Reading a minibinder interface on septicolysin

Septicolysin is the target of this small designed binder, and the sequence used here may represent just one domain of the protein. The site is mostly helical and brings together residues from near both ends of the target chain. Two helices of the binder lie against it.

The target sequence: MKLAEALLLRRDLNNRLFQLRNEISSSVLVQEGDTLDRSITELFKEYDEINQQYSELVVAINRKNATASLADSALLLMEALEQREQLRRKHALLTQALDETKAAPRMGRNEIRLVRTIDTKTLTEQLNATAKQLRELDGKIQQTNWLVDL

The starting binder: HHHYHGHMIKADQLDYVAEEGEDIAEELEKALKRIEAGESSGGEADEAEADALTEKLLKLDAVVQAIMSSDAPEDAEVDSEAFIKSVEEELQ

The predicted pose of the binder on its target:
């Protein structure tokens, strides 16, 4: 199984656990005379089986992220994932800063002029550079997830 | 690729997609190396190839999600030629 497939399986198993939890919650009390399509015992048994499979998969993925390297790099996958989050946070900051410089009124209260402390060209250039770095890193992570076996 | 007989269970489908994903990721690696090595010449064609290969990997993610989210039993069989054709069409 590729790491890419394992990540999608983890998401699928988590969704199945959520569905089973909701089905069990709606099945512990029924109207007198009604019956369940599956017994409550069968539902709990399936939940325990999926929960164990999910837990084993989570551990295997985390272990792989800590030991495998990004393609063509000595950078660990766990480090690359955190660098991607760092770039996402910076991109969000630059987006907000640029929006504030464009949305700010020309005059403040009491006719005191608002002045920029950084020009919009500088913010735009940094935003574009950060967006490019984020796209490049995300592509390398996705490529690596398809090269690495779980 | 392994040759597949007339029918595939879920495990066979995932193995086929894993092989396709690995092949595409290896081609992407080669394209990225050419971009880094040939900085001033042919770069636009290699970048377009890298973008197309990245898009194919995103499409494979959707294929895997569909296989895994299916309610069909693990041993349910699908026609191999129909499955392979559907993957090829998705990657277009």

Every complex described here is a computer model, so the structures and binding outcomes are predictions, not measurements. Each candidate is compared with the parent sequence, meaning the best design up to that point.

Q: Gly21, in the binder's first helix, only grazes the target's Trp146. What is the predicted binding outcome of G21A?

A: Binding is predicted to suffer, and glycine stays. The candidate has no reliable modelled position on the target. There may be too little room beside the tryptophan ring for even an added methyl group.

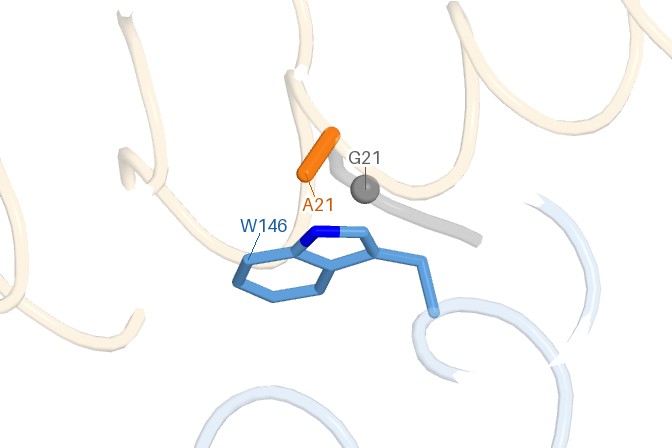
G21A is shown beside target Trp146, with the old residue in gray, the new side chain in orange and the target in blue. These views use one predicted model apiece and draw its polar contacts as dashes; a bond that most other predictions lack is treated as absent in the text.

Q: Asp61, in the binder's second helix, rests against target Leu8 and hydrogen bonds to target Gln142 and Trp146. Does D61A make the binder less sticky?

A: Yes, it is predicted to be less sticky, so Asp61 is kept. The model gives no dependable arrangement of the pair. Alanine cannot make the carboxylate's hydrogen bonds, and this parent sequence probably relies on them.

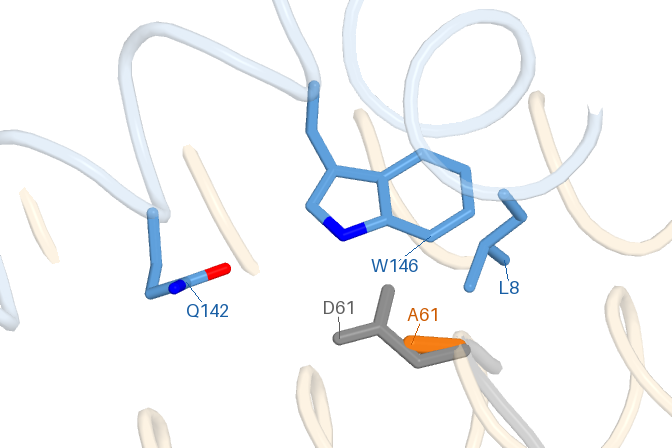
D61A is shown with target Leu8, Gln142 and Trp146.

Q: Ala18, in the binder's first helix, lightly brushes target Lys2, Glu5 and Trp146. If A18K were the only difference from the parent sequence, would binding remain the same?

A: No, predicted binding decreases, and the substitution is dropped. No trustworthy complex emerges. Lysine could in principle pair with the target's Glu5, but its bulk, or repulsion from the target's Lys2, may outweigh that attraction.

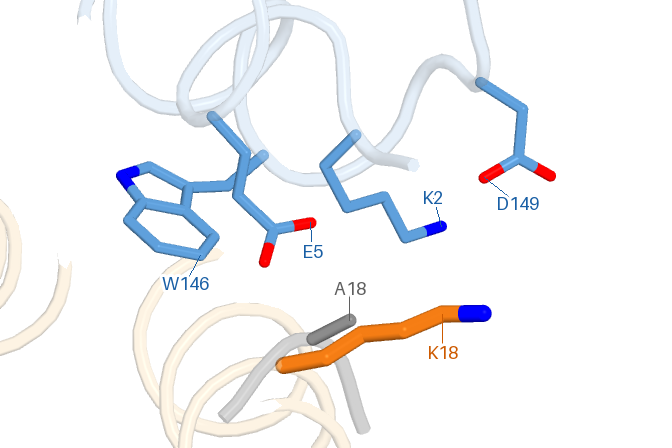
A18K is shown with target Lys2, Glu5, Trp146 and Asp149.

Q: Met68, in the binder's second helix, lies across target Glu5, Leu8, Leu9 and Asp12. Does M68Y compromise recognition of the target?

A: No, predicted recognition improves, and M68Y enters the parent sequence. Tyr68 covers the same residues and adds a hydrogen bond to the backbone of target Glu5. A rigid ring with a polar tip plausibly suits this patch of leucines flanked by acids. Elsewhere, binder Glu29 meets target Gln143 and binder Leu32 meets target Lys140, while binder Asp61 loses its hydrogen bond to target Gln142.

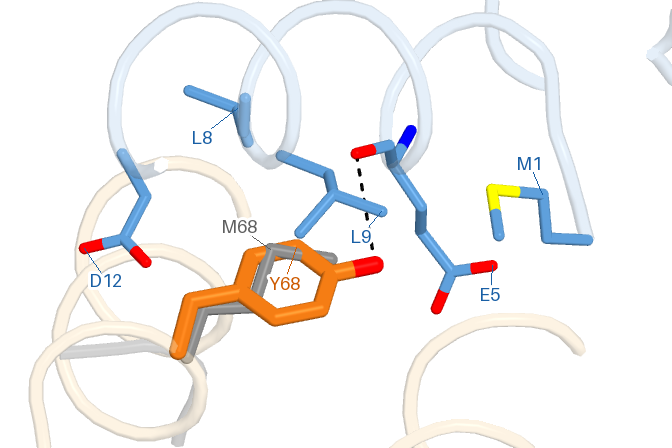
M68Y is shown with target Met1, Glu5, Leu8, Leu9 and Asp12.

Q: Leu32, in the binder's first helix, now leans on target Lys140. Is it correct to say that L32Y outperforms the parent sequence?

A: Yes, it is predicted to bind better, and it is carried forward alongside M68Y. Tyr32 lies against both Lys140 and Gln143 of the target, suggesting that the broader ring covers more of these long side chains. Binder Gln65 also reaches target Leu8. In exchange, binder Glu29 leaves target Gln143, and the salt bridge from binder Lys33 to target Asp72 disappears.

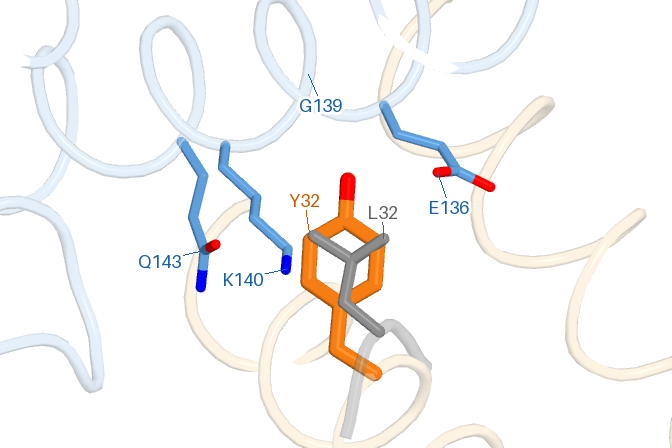
L32Y is shown with target Glu136, Gly139, Lys140 and Gln143.

Q: Ala25, in the binder's first helix, nestles against target Gln143 and Leu147, and its backbone hydrogen bonds to that glutamine. How does A25S affect binding?

A: Predicted binding is severely impaired, so alanine remains. The candidate cannot be placed on the target with confidence. Serine adds only a hydroxyl, but burying that polar group beside a leucine is probably costly in such a close fit.

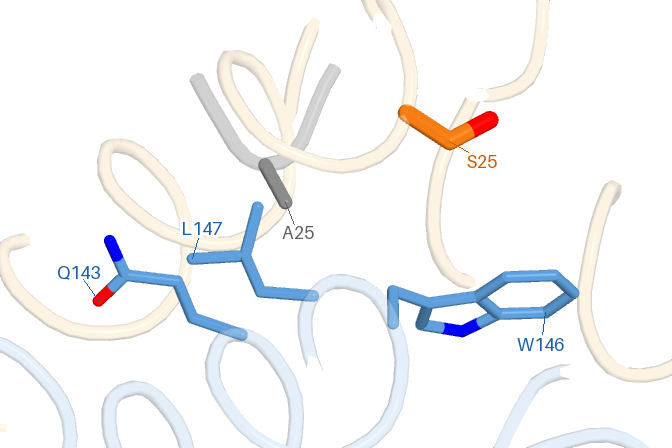
A25S is laid onto the parent sequence's pose, with target Gln143, Trp146 and Leu147.

Q: Leu58, in the binder's second helix, contacts target Gln142. With L58E, does the binder become less sticky?

A: No, it is predicted to be about equally sticky, and the parent sequence keeps leucine. Glu58 hydrogen bonds to target Gln142 but brings its negative charge near target Asp138, and binder Gln65 loses contact with target Leu8. The gain and the penalties may roughly cancel.

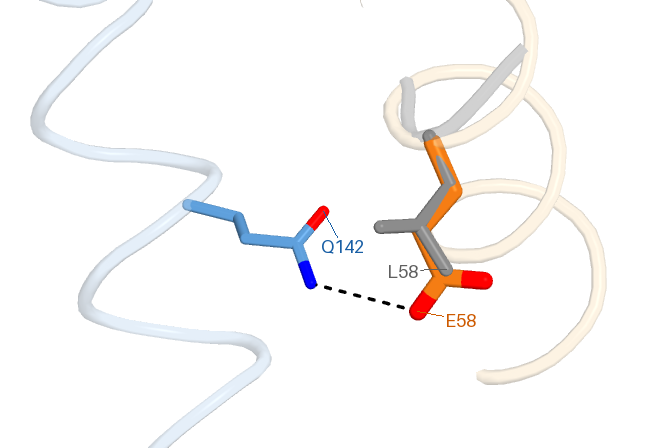
L58E is shown with target Gln142.

Q: Leu14, in the binder's first helix, makes only glancing contact with target Glu5. With L14Y as the sole change, would binding stay the same?

A: No, predicted binding falls sharply, and leucine is retained. Tyr14 has the same marginal contact with target Glu5, while binder Gln65 comes away from target Leu8. These small contact changes do not explain so large a drop.

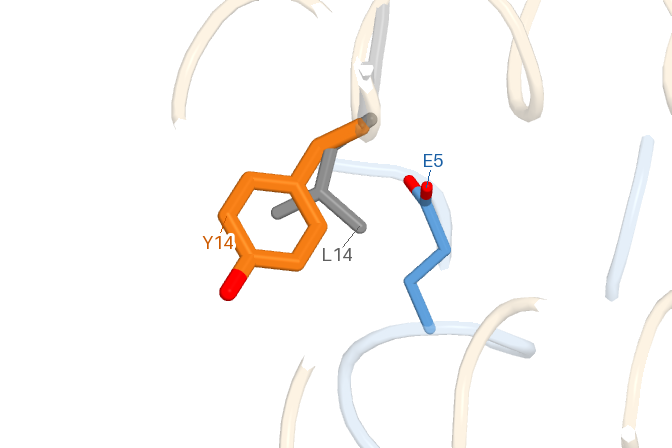
L14Y is shown with target Glu5.

Q: Tyr32, in the binder's first helix, covers target Lys140 and Gln143. Does Y32Q compromise recognition?

A: Yes, predicted recognition is badly compromised, and Tyr32 stays. Gln32 merely skims target Gly139, Lys140 and Gln143. Farther away, binder Tyr68 loses hydrogen bonds with target Glu5 and Arg16, and binder Gln65 parts from target Leu8. Glutamine probably lacks the broad nonpolar surface that seats this end of the helix, and the effect seems to spread across the interface.

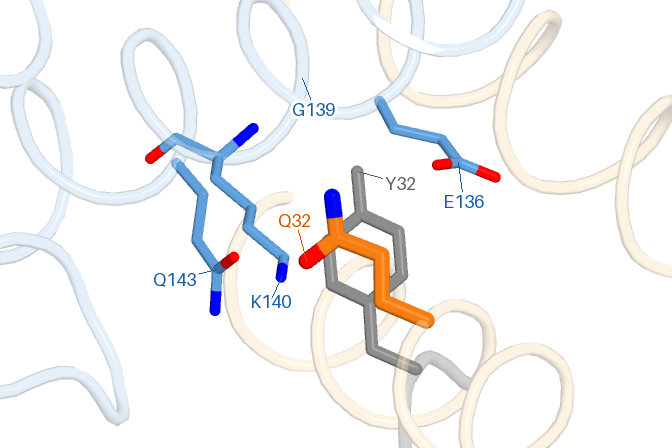
Y32Q is shown with target Glu136, Gly139, Lys140 and Gln143.

Q: Val64, in the binder's second helix, sits against target Glu5 and Leu8. Is it fair to say that V64K outperforms the parent sequence?

A: No, it is predicted to bind far worse and is set aside. No convincing bound arrangement results. Although the target's Glu5 offers an opposite charge, a long, charged lysine probably fits poorly where a compact, nonpolar valine meets the target's leucine.

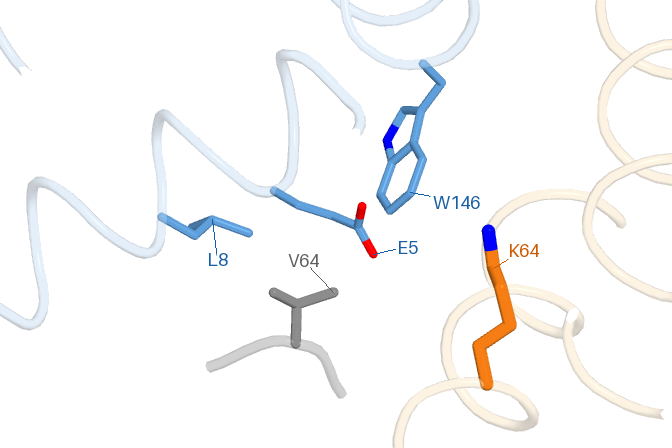
V64K is laid onto the parent sequence's pose, with target Glu5, Leu8 and Trp146.

Q: Leu58, in the binder's second helix, still rests on target Gln142. What is the binding outcome of L58Y?

A: Predicted binding improves greatly, and L58Y joins L32Y/M68Y in the parent sequence. Tyr58 lies against target Asp138 and Gln142 and hydrogen bonds to the aspartate. Tyrosine offers more surface than leucine and, unlike glutamate, can donate a hydrogen bond to that acid, which may explain its advantage.

The surrounding interface shifts too. Binder Tyr32 gains a hydrogen bond to the backbone of target Lys140, binder Thr54 meets target Gly139, and the backbone of binder Leu57 hydrogen bonds to target Gln142. Binder Gln65 loses target Leu8 here as well, so that contact appears dispensable.

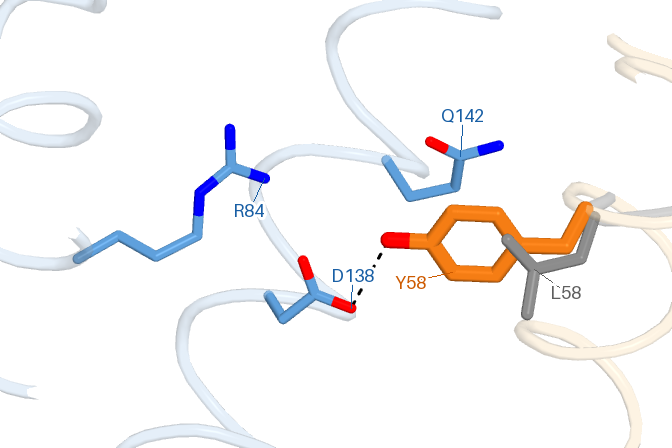
L58Y is shown with target Arg84, Asp138 and Gln142.

Q: Leu14, in the binder's first helix, remains just within reach of target Glu5. Does L14H leave the binder less sticky?

A: Yes, it is predicted to be much less sticky, and Leu14 stays. His14 does contact target Met1 and hydrogen bond to target Glu5. However, binder Tyr32 loses its hydrogen bond to target Lys140, and binder Thr54 and Tyr58 lose their packing against target Gly139 and Asp138, respectively. Since tyrosine also fares poorly here, leucine may support the binder's own fold or orientation in a way that neither ring can.

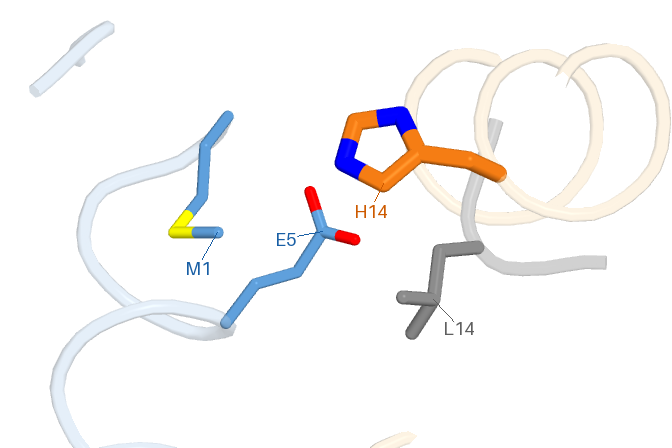
L14H is shown with target Met1 and Glu5.

Q: Leu60, in the binder's second helix, presses against target Trp146. If L60F were the only change, would binding hold steady?

A: No, predicted binding drops steeply, so the parent sequence stands. The model cannot settle on a placement for this candidate. Both residues are hydrophobic, which points to shape as the likely problem: the larger, flat ring may not fit the space beside the tryptophan.

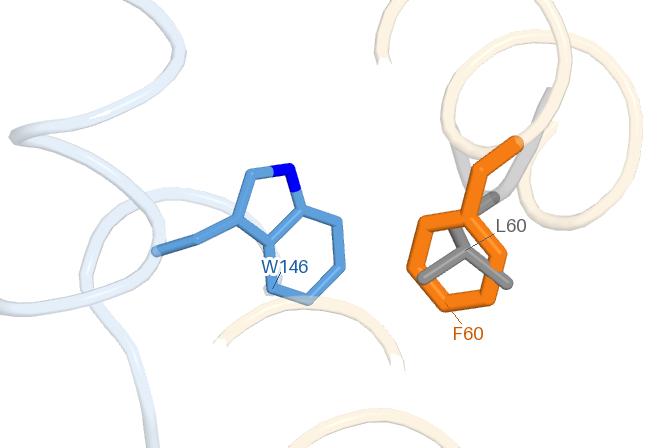
L60F is shown with target Trp146.

Q: Glu47, in the binder's second helix, sits near the like charge of target Glu136. Does E47D compromise recognition?

A: No, predicted recognition is essentially unaffected, and Glu47 is kept. The shorter Asp47 makes no consistent contact with the target. Relieving the close approach of like charges brings no clear benefit, perhaps because water already screens them at the edge of the site.

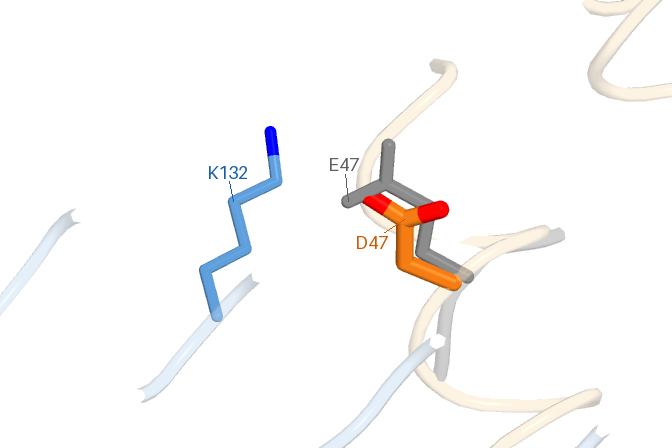
E47D is shown with target Lys132.

Q: In the current parent sequence, Asp61 of the second helix touches target Leu8 and hydrogen bonds to target Gln142 and Trp146. Is it correct to say that D61A outperforms this parent sequence?

A: No, predicted binding is on par, and Asp61 remains. Ala61 only brushes target Leu8 and Trp146. Binder Leu57 loses its backbone hydrogen bond to target Gln142, and binder Tyr58 loses its packing against target Asp138. The same substitution lowers predicted binding in the starting design, so the added tyrosines together may supply enough support to make Asp61 less important.

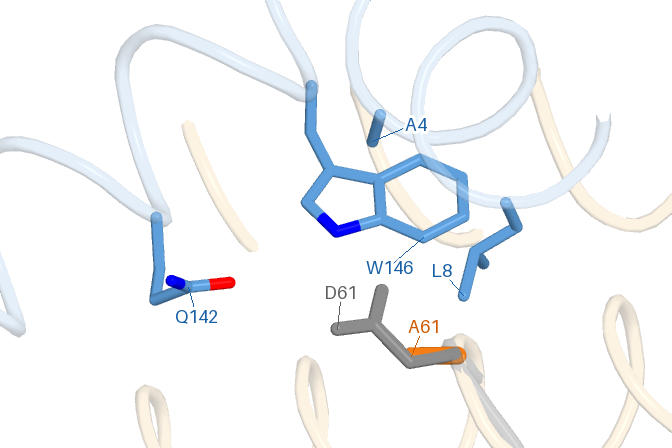
D61A is shown with target Ala4, Leu8, Gln142 and Trp146.

Q: Tyr68, in the binder's second helix, spans target Glu5, Leu8, Leu9 and Asp12 and hydrogen bonds to that glutamate's backbone. What does Y68W do to binding?

A: Predicted binding is strongly impaired, and tyrosine stays. The candidate yields no credible bound structure. Tryptophan is bulkier and lacks the hydroxyl, so the benefit of tyrosine probably depends on its particular size and polar tip.

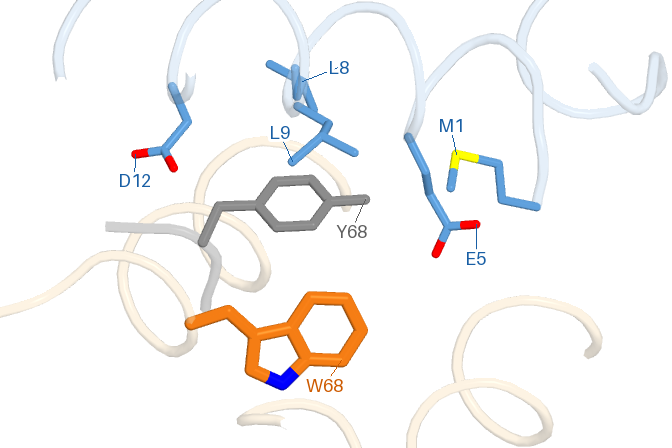
Y68W is laid onto the parent sequence's pose, with target Met1, Glu5, Leu8, Leu9 and Asp12.

The best design in the series is L32Y/L58Y/M68Y. It is predicted to bind far better than the starting binder, and its interface is modelled with confidence.

Its sequence: HHHYHGHMIKADQLDYVAEEGEDIAEELEKAYKRIEAGESSGGEADEAEADALTEKLYKLDAVVQAIYSSDAPEDAEVDSEAFIKSVEEELQ

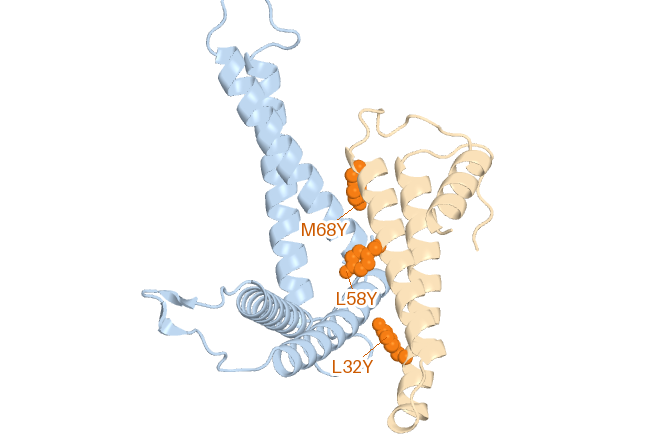
The whole final complex is shown with the target in pale blue, the binder in pale orange and the side chains of L32Y/L58Y/M68Y as orange spheres.

Against septicolysin, the predictions favor a closely fitted nonpolar center with tyrosines around it. Binder Val17, Leu57 and Leu60 gather around target Trp146, binder Ala25 and Leu28 meet target Gln143, and binder Val64 covers target Glu5 and Leu8. Small residues are preferred at binder positions 18, 21 and 25, and aliphatic ones at 60 and 64. Binder Leu14 is also worth keeping despite its minimal contact.

Tyrosine is the best residue tried at binder positions 32, 58 and 68. Each combines ring packing with a hydrogen bond to the target: to the Lys140 backbone, to Asp138 and to the Glu5 backbone, respectively. Binder Asp61 adds hydrogen bonds that seem to matter less once those tyrosines are present. Salt bridges join binder Glu22 to target Lys2 and binder Asp51 to target Arg135, though no candidate tests their value.

The predictions argue against extra bulk near target Trp146, serine at binder position 25, and lysine at 18 or 64. They also disfavor tyrosine or histidine at binder position 14, glutamine at 32 and tryptophan at 68. A new hydrogen bond alone is no guarantee of better predicted binding, and it seems to help most when the surrounding packing is preserved.